The binder covers an exposed strand near the N terminus of a bacterial gamma-glutamylcyclotransferase, together with parts of the neighbouring strands and a helix. All structures and changes in binding described here come from computation, not experiment.

Target sequence: MQARSRVIMRVLYFAYGSNMSSERLRSRISFMQIISRALLKDWKVVFNKRSNDGSGKANLVESPGAVTWGVLYEIDVQDLDTLDKIEAGYEHTTVRIWTPDGNVVEAVTYISENLTDDPRAYKWYKELILSGARENNLPQDYIAYLEELPVKPNSDSETAG

Starting minibinder, 63 residues: MKLKYKKGIVTYENENGIEFKFHVKVKDDVYYLYPLSTTDLSKLTEEDMEDIKRAVREWAASR

The predicted pose of the binder on its target:
């Protein structure tokens, strides 16, 4: 009689938008563990991804010399299908991420080419991003950058990308 | 179904000849697979994931 071994497939996921809120991410997927805050070089966060709710959502644009801070998570590989559905209008890709201890790792993140002409988030969405940034102790100058990103008045919808 | 293990890395080749490579870490008789950077996750189907898990379990039982 052989003992049955469990096999689990894991992947690293870099969140730079509303999923920086660990409570939000935990409600959306089956497994997650916070690894650390992390840095993506030469990419800049903007609110230019088109959303069905009429707002702009967080996205990355290549910008030499810029940085994007975010949260590095460990997730189940099978949750990538779940994240793909949640992140409709984005495509997942692999990026190189710097951790605070100086290590470089590869992680999945979401980038979209579905852009809006009005790159302003709703205030509630930006507040959620700021909450996640503060939860994870992202650098204060980066939080200040996020605070200055343009917003539009809240709507009845709380749908987020 | 072709599975190879060498120096902490499992390589699985599916029916279409696509290779998936994972670092293997074992803790409390649980096998954790982490894809190498060369593993194209966009080509990893749900069927592939189940086949890989089955192959690793069979390999682990035969050790």

The binder's fourth strand pairs with the target strand through backbone hydrogen bonds from Tyr31 and Leu33 to target Arg6, Ile8 and Arg10. Its second helix lies over target Val7, Met9 and Val77. Each round edits the parent, the best design so far, and edits are carried forward only where stated.

Round 1 changes binder Asp29 to Pro and Leu33 to Gln. Asp29 grazes target Ser5 and Arg6, while Leu33 rests against Val7 and Met9. Predicted affinity falls steeply. The variant cannot be placed reliably on the target, so its contacts offer no explanation.

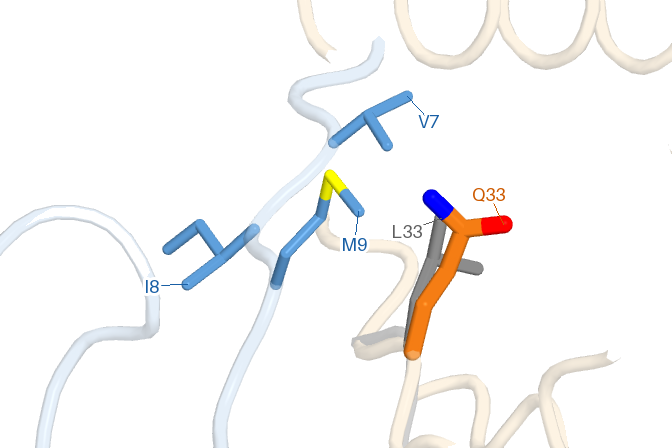
Binder Leu33 to Gln beside target Val7, Ile8 and Met9, with the old side chain gray, the new one orange and target residues blue. Only one of the repeated predictions is pictured each time, with dashes for its possible hydrogen bonds; some don't hold up in repeat predictions, and the text doesn't count them.

Round 2 changes Leu33 to Pro and Pro35 to Leu, the latter replacing a residue that touches target Val11. The variant underperforms badly in silico. Pro33 lacks an amide hydrogen and loses the backbone bond to target Ile8. Leu35 adds one to Arg10, but this probably cannot repair the interrupted pairing.

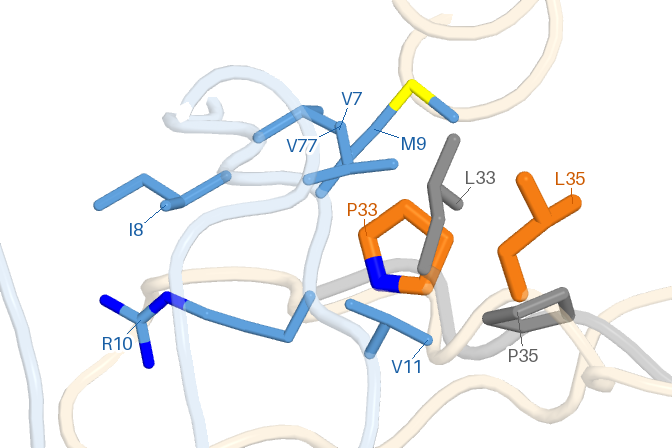
Leu33 to Pro and Pro35 to Leu along target residues Val7 to Val11.

Round 3 combines Tyr31 to Arg with Leu44 to Phe. Tyr31 lies against target Ser5 and Val7, and Leu44 just reaches Met9 and Val77. The pair is expected to hurt. Phe44 meets those two residues more fully, but Arg31 retains only the backbone bonds, suggesting that the lost tyrosine packing outweighs the gain.

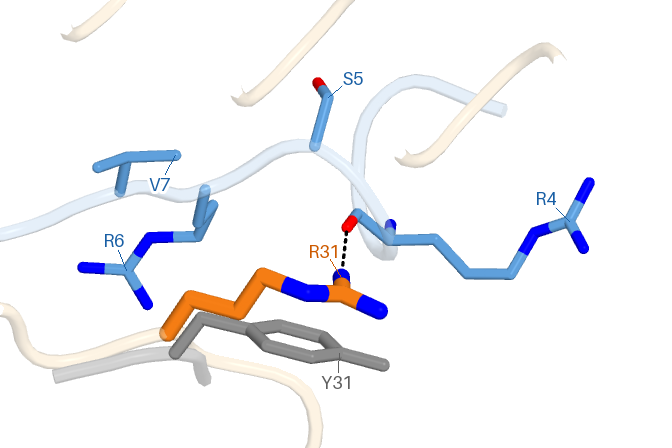
Tyr31 to Arg near target Ser5, Arg6 and Val7.

Round 4 changes Ser37 to Gly and Met49 to Arg. Ser37 contacts target Glu106, and Met49, in the second helix, contacts Met9, Val77 and Gln78. Predicted affinity rises, and the variant becomes the parent. Arg49 still covers target Met9 and Val77 and forms a salt bridge with Asp81, while the Gly37 backbone bonds to Glu106. Arginine plausibly suits a hydrophobic patch with an acidic rim, although either edit may contribute.

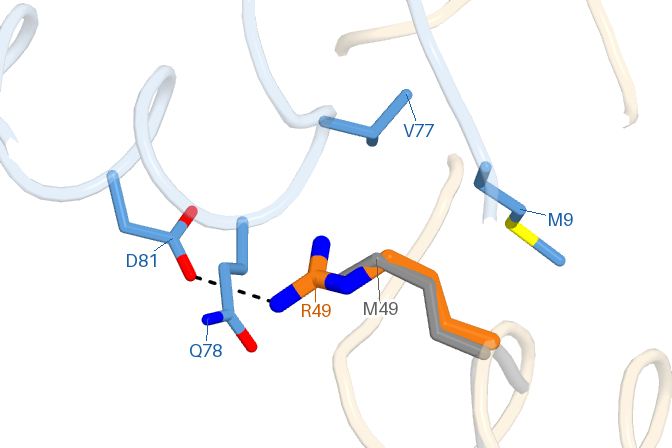
Met49 to Arg among target Met9, Val77, Gln78 and Asp81.

Round 5 introduces Leu33 to Thr, Leu44 to Ala and Val56 to Ser. Leu33 covers target Val7 and Met9, Leu44 brushes Val77, and Val56 meets Val7. The variant underperforms by a wide margin in silico. Thr33 keeps the strand pairing without the side-chain packing, Ala44 loses contact, and Ser56 puts a polar group beside target Val7. Less hydrophobic cover is the likely cost.

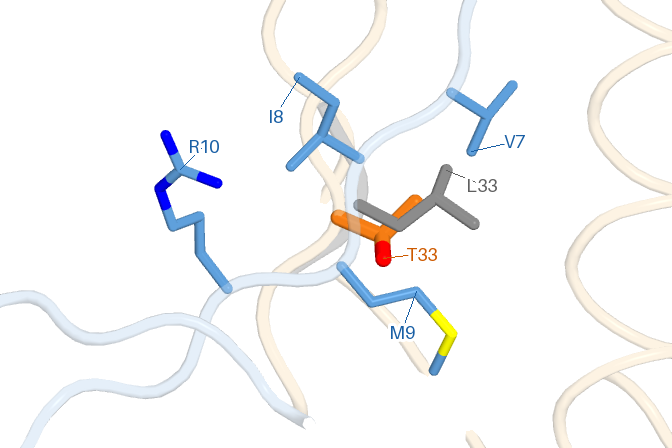
Leu33 to Thr opposite target residues Val7 to Arg10.

Round 6 changes Thr38 to Val and Ser42 to Leu in the first helix, and Arg63 to Gln at the C terminus. Of these, only Ser42 touches the target, lightly, at His92. The variant outperforms the parent in silico and replaces it. Val38 nestles against target Val11, Thr94, Glu106 and Ala107, with a backbone bond to Glu106, and Leu42 covers His92, Thr93 and Val108. Binder Thr39 gains a hydrogen bond to target Thr94, while Gln63 stays free. The nonpolar side chains appear to anchor this helix on a second patch.

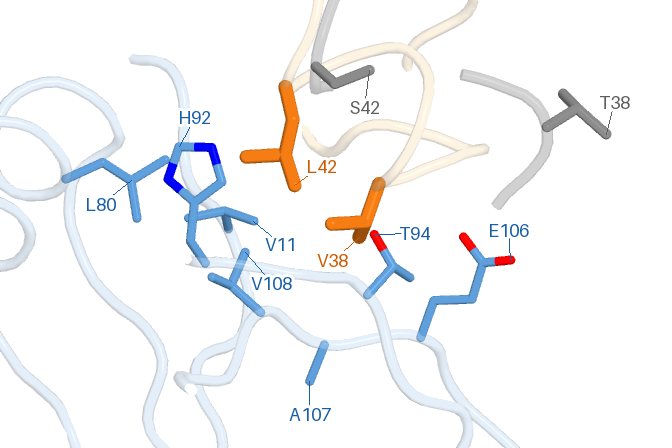
Thr38 to Val and Ser42 to Leu near target Val11, His92, Thr94 and Val108, with the old binder superposed on the new pose.

Round 7 pairs Leu33 to Gln with Arg57 to Trp. Both original residues touch target Val7, and Leu33 also meets Met9. Predicted affinity drops sharply. Trp57 reaches target Ala3 and Val7, but Gln33 loses Val7 despite keeping its backbone bonds. As with threonine, a polar side chain seems ill suited to position 33.

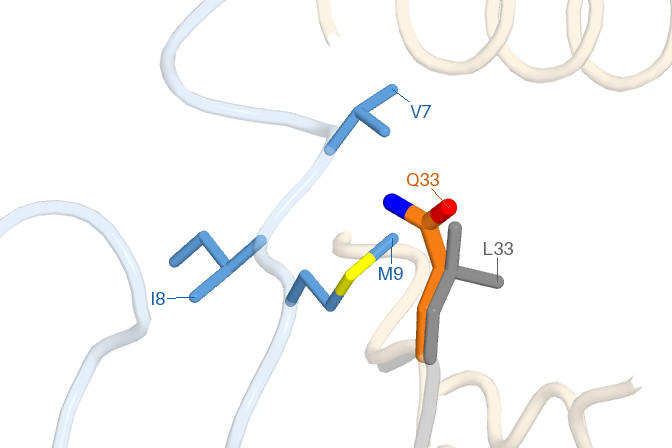
Leu33 to Gln facing target Val7, Ile8 and Met9.

Round 8 changes Phe22 to Tyr and Gly37 to Asn. Phe22, in the third strand, touches target Met9, and Gly37 skims Glu106. Predicted affinity is essentially unchanged, and the parent stays. Tyr22 loses Met9 and Asn37 remains marginal, which suggests that the contact from position 22 is dispensable.

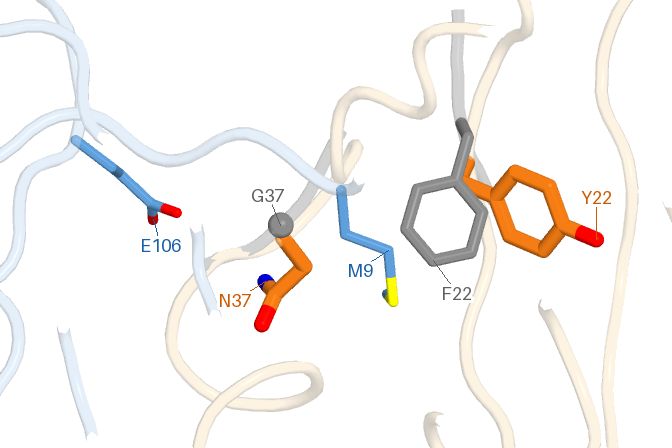
Phe22 to Tyr and Gly37 to Asn with target Met9 and Glu106.

Round 9 introduces Arg49 to His and Val56 to Trp. Arg49 spans target Met9, Val77 and Asp81, and Val56 sits on Val7. These edits are expected to hurt greatly. His49 keeps the hydrophobic contacts but loses the salt bridge, probably because it is shorter and mostly uncharged. Trp56 still meets target Val7, though its bulk may add to the penalty.

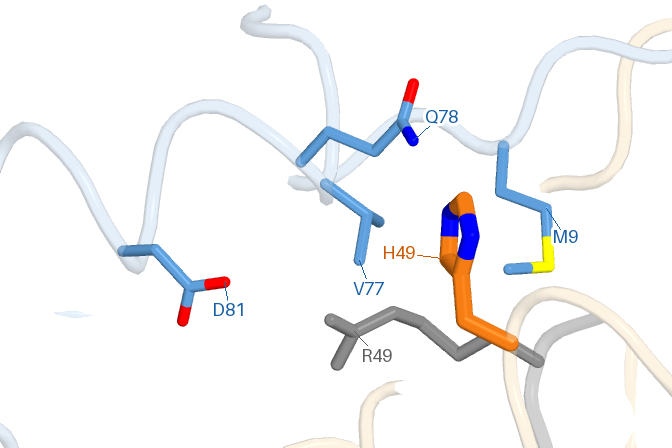
Arg49 to His beside target Met9, Val77, Gln78 and Asp81.

Round 10 changes Gly37 to His and Glu46 to Lys. Gly37 lies at the edge of target Glu106, and in this parent Glu46 sits close to the similarly charged Asp81. The edits are expected to help, and both are carried forward. Neither new side chain makes much contact, although binder Thr39 gains a backbone bond to target Thr94. Relief of charge repulsion is a likely explanation, but the edits are not tested separately.

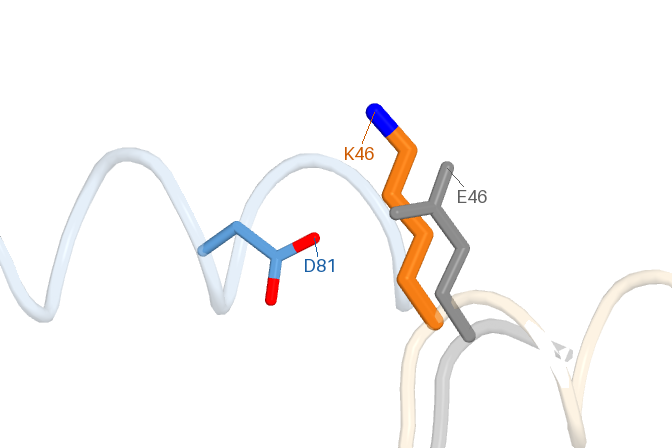
Glu46 to Lys near target Asp81.

Round 11 combines Tyr32 to Ser with His37 to Tyr. Tyr32 lies across target Ile8 and Arg10, while His37 grazes Glu106. Predicted affinity falls. Tyr37 is just as peripheral, but Ser32 hardly reaches either partner, so this face of the target strand probably benefits from a larger side chain.

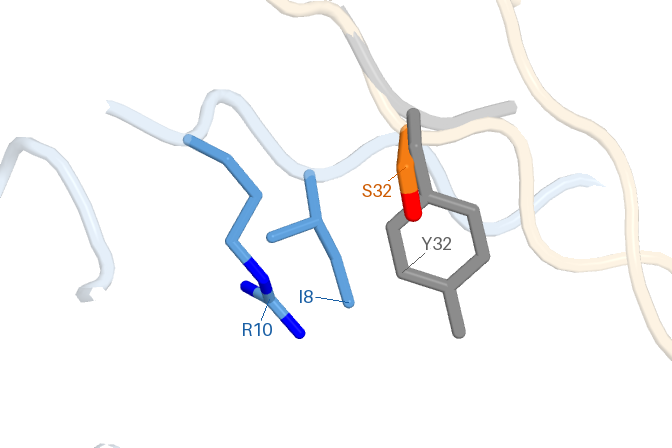
Tyr32 to Ser opposite target Ile8 and Arg10.

Round 12 changes Val30 to Thr, Leu42 to Ser and Lys53 to Arg. Val30 touches target Arg6 and Ile8, Leu42 the His92 patch, and Lys53 both Val7 and Met9. In silico, the variant underperforms. Thr30 preserves its contacts, but Ser42 disengages and Arg53 loses target Met9. Either loss of packing could be responsible.

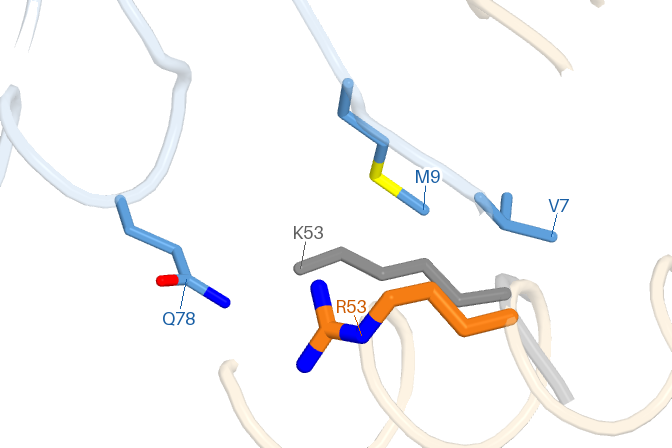
Lys53 to Arg near target Val7, Met9 and Gln78.

Round 13 changes Leu33 to Trp, over target Val7 and Met9, and Leu42 to Lys, over His92, Thr93 and Val108. A large fall in predicted affinity follows. Trp33 keeps its contacts, but binder Arg49 loses target Met9, and binder Lys53 and Arg57 lose Val7, as though the ring props the second helix away. Lys42 retains only target His92, bonding to its backbone.

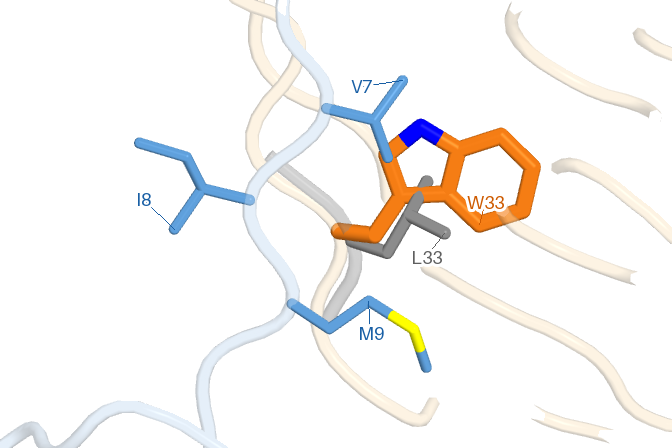
Leu33 to Trp beside target Val7, Ile8 and Met9.

Round 14 introduces Phe22 to Ile, Pro35 to Met and Ala61 to Val. Phe22 meets target Met9, Pro35 brushes Arg10 and Val11, and Ala61 touches Ala3. The combination is expected to hurt. Ile22 and Met35 make no lasting contact, and Val61 shifts to target Gln2. Because round 8 tolerates the loss at Met9, these contacts do not clearly explain the result.

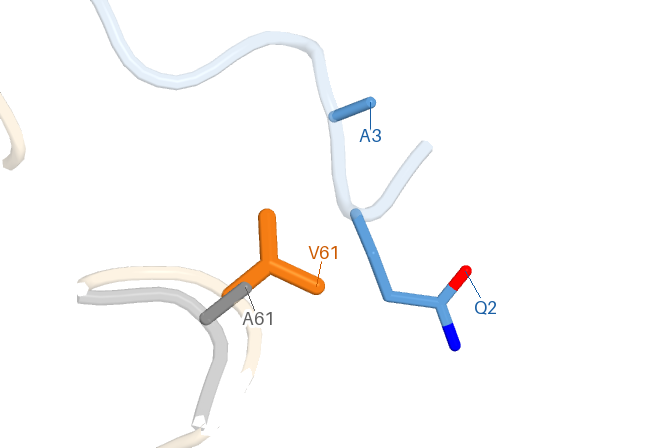
Ala61 to Val with target Gln2 and Ala3.

Round 15 changes Pro35 to Asp, at the fringe of target Arg10 and Val11, and Lys53 to Val, over Val7 and Met9. The variant underperforms severely in silico. Asp35 finds no partner, Val53 keeps only target Val7, and binder Tyr34 loses its hydrogen bond to target Glu74. A disturbed strand and reduced cover of Met9 may both contribute.

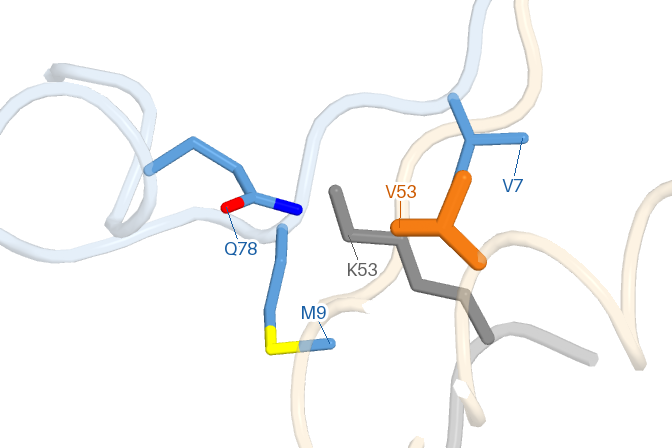
Lys53 to Val beside target Val7, Met9 and Gln78.

Round 16 pairs Tyr31 to Lys with Leu42 to Val. Tyr31 rests on target Ser5 and Val7, and Leu42 on the His92 patch. Predicted affinity declines. Lys31, like arginine earlier, keeps only the backbone bonds, while Val42 seems too short to reach the target.

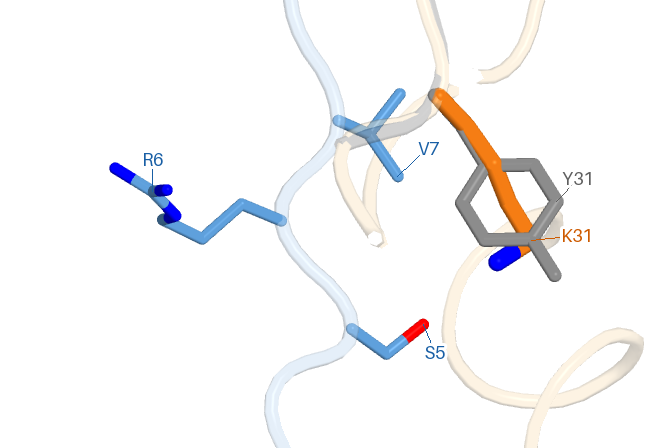
Tyr31 to Lys along target Ser5, Arg6 and Val7.

Round 17 changes Phe22 to Val, Leu42 to Met and Arg49 to Lys. Phe22 touches target Met9, Leu42 covers the His92 patch, and Arg49 spans Met9, Val77 and Asp81. The variant underperforms in silico. Val22 loses contact, Met42 retains only target His92, and Lys49 only Val77. Positive charge alone apparently does not secure the salt bridge, though any of these losses could matter.

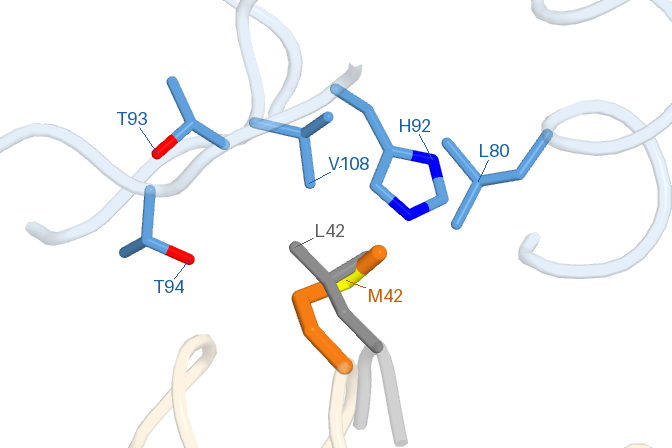
Leu42 to Met near target His92, Thr93 and Val108.

Round 18 introduces Val38 to His and Lys53 to Phe. Val38 sits against target Val11, Thr94 and Glu106, and Lys53 against Val7 and Met9. The edits are expected to hurt. Phe53 keeps both contacts, but His38 trades target Val11 and Thr94 for Leu12, and binder Thr39 loses its bonds to Thr94. The histidine may be too large to seat the first helix as valine does.

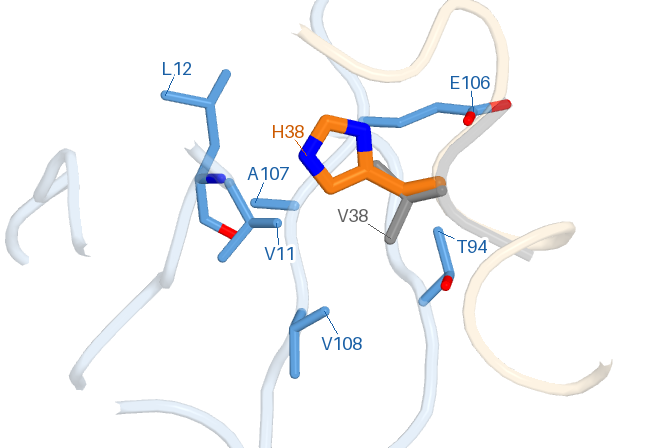
Val38 to His among target Val11, Leu12, Thr94 and Glu106.

The best design is the parent established in round 10, whose predicted affinity is far above that of the start and whose interface is modelled with confidence. Its net edits are Ser37 to His, Thr38 to Val, Ser42 to Leu, Glu46 to Lys, Met49 to Arg and Arg63 to Gln.

Final sequence: MKLKYKKGIVTYENENGIEFKFHVKVKDDVYYLYPLHVTDLLKLTKEDREDIKRAVREWAASQ

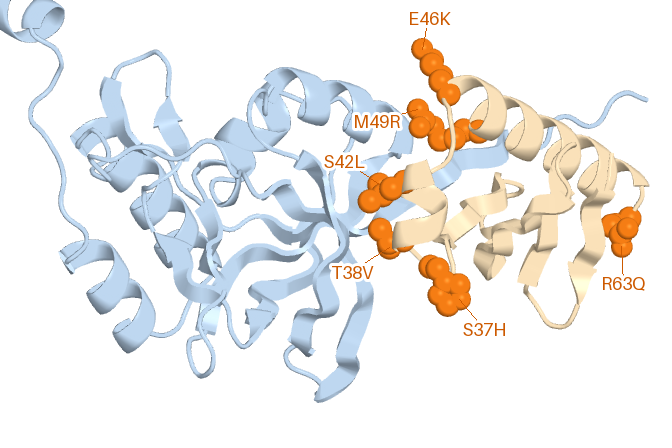
The final complex, with the target pale blue, the binder pale orange and side chains that differ from the start as orange spheres.

Because edits always come in groups, the preferences of single positions remain inferences. The predictions favor a binder strand paired with target Arg6, Ile8 and Arg10, carrying leucine at position 33 over Val7 and Met9 and tyrosines at 31 and 32. Every variant that puts a polar residue, proline or tryptophan at 33 fares far worse in silico, and those replacing Pro35 also underperform.

In the binder's first helix, the predictions favor a compact valine at 38 against target Val11 and Thr94, and leucine at 42 against His92, Thr93 and Val108, where shorter or more flexible side chains lose contact. In the second helix, they favor arginine at 49 to reach target Asp81, no acidic residue at 46, and retention of Lys53 and Val56 over target Val7. Binder positions 37 and 63 make little or no contact and show no clear preference.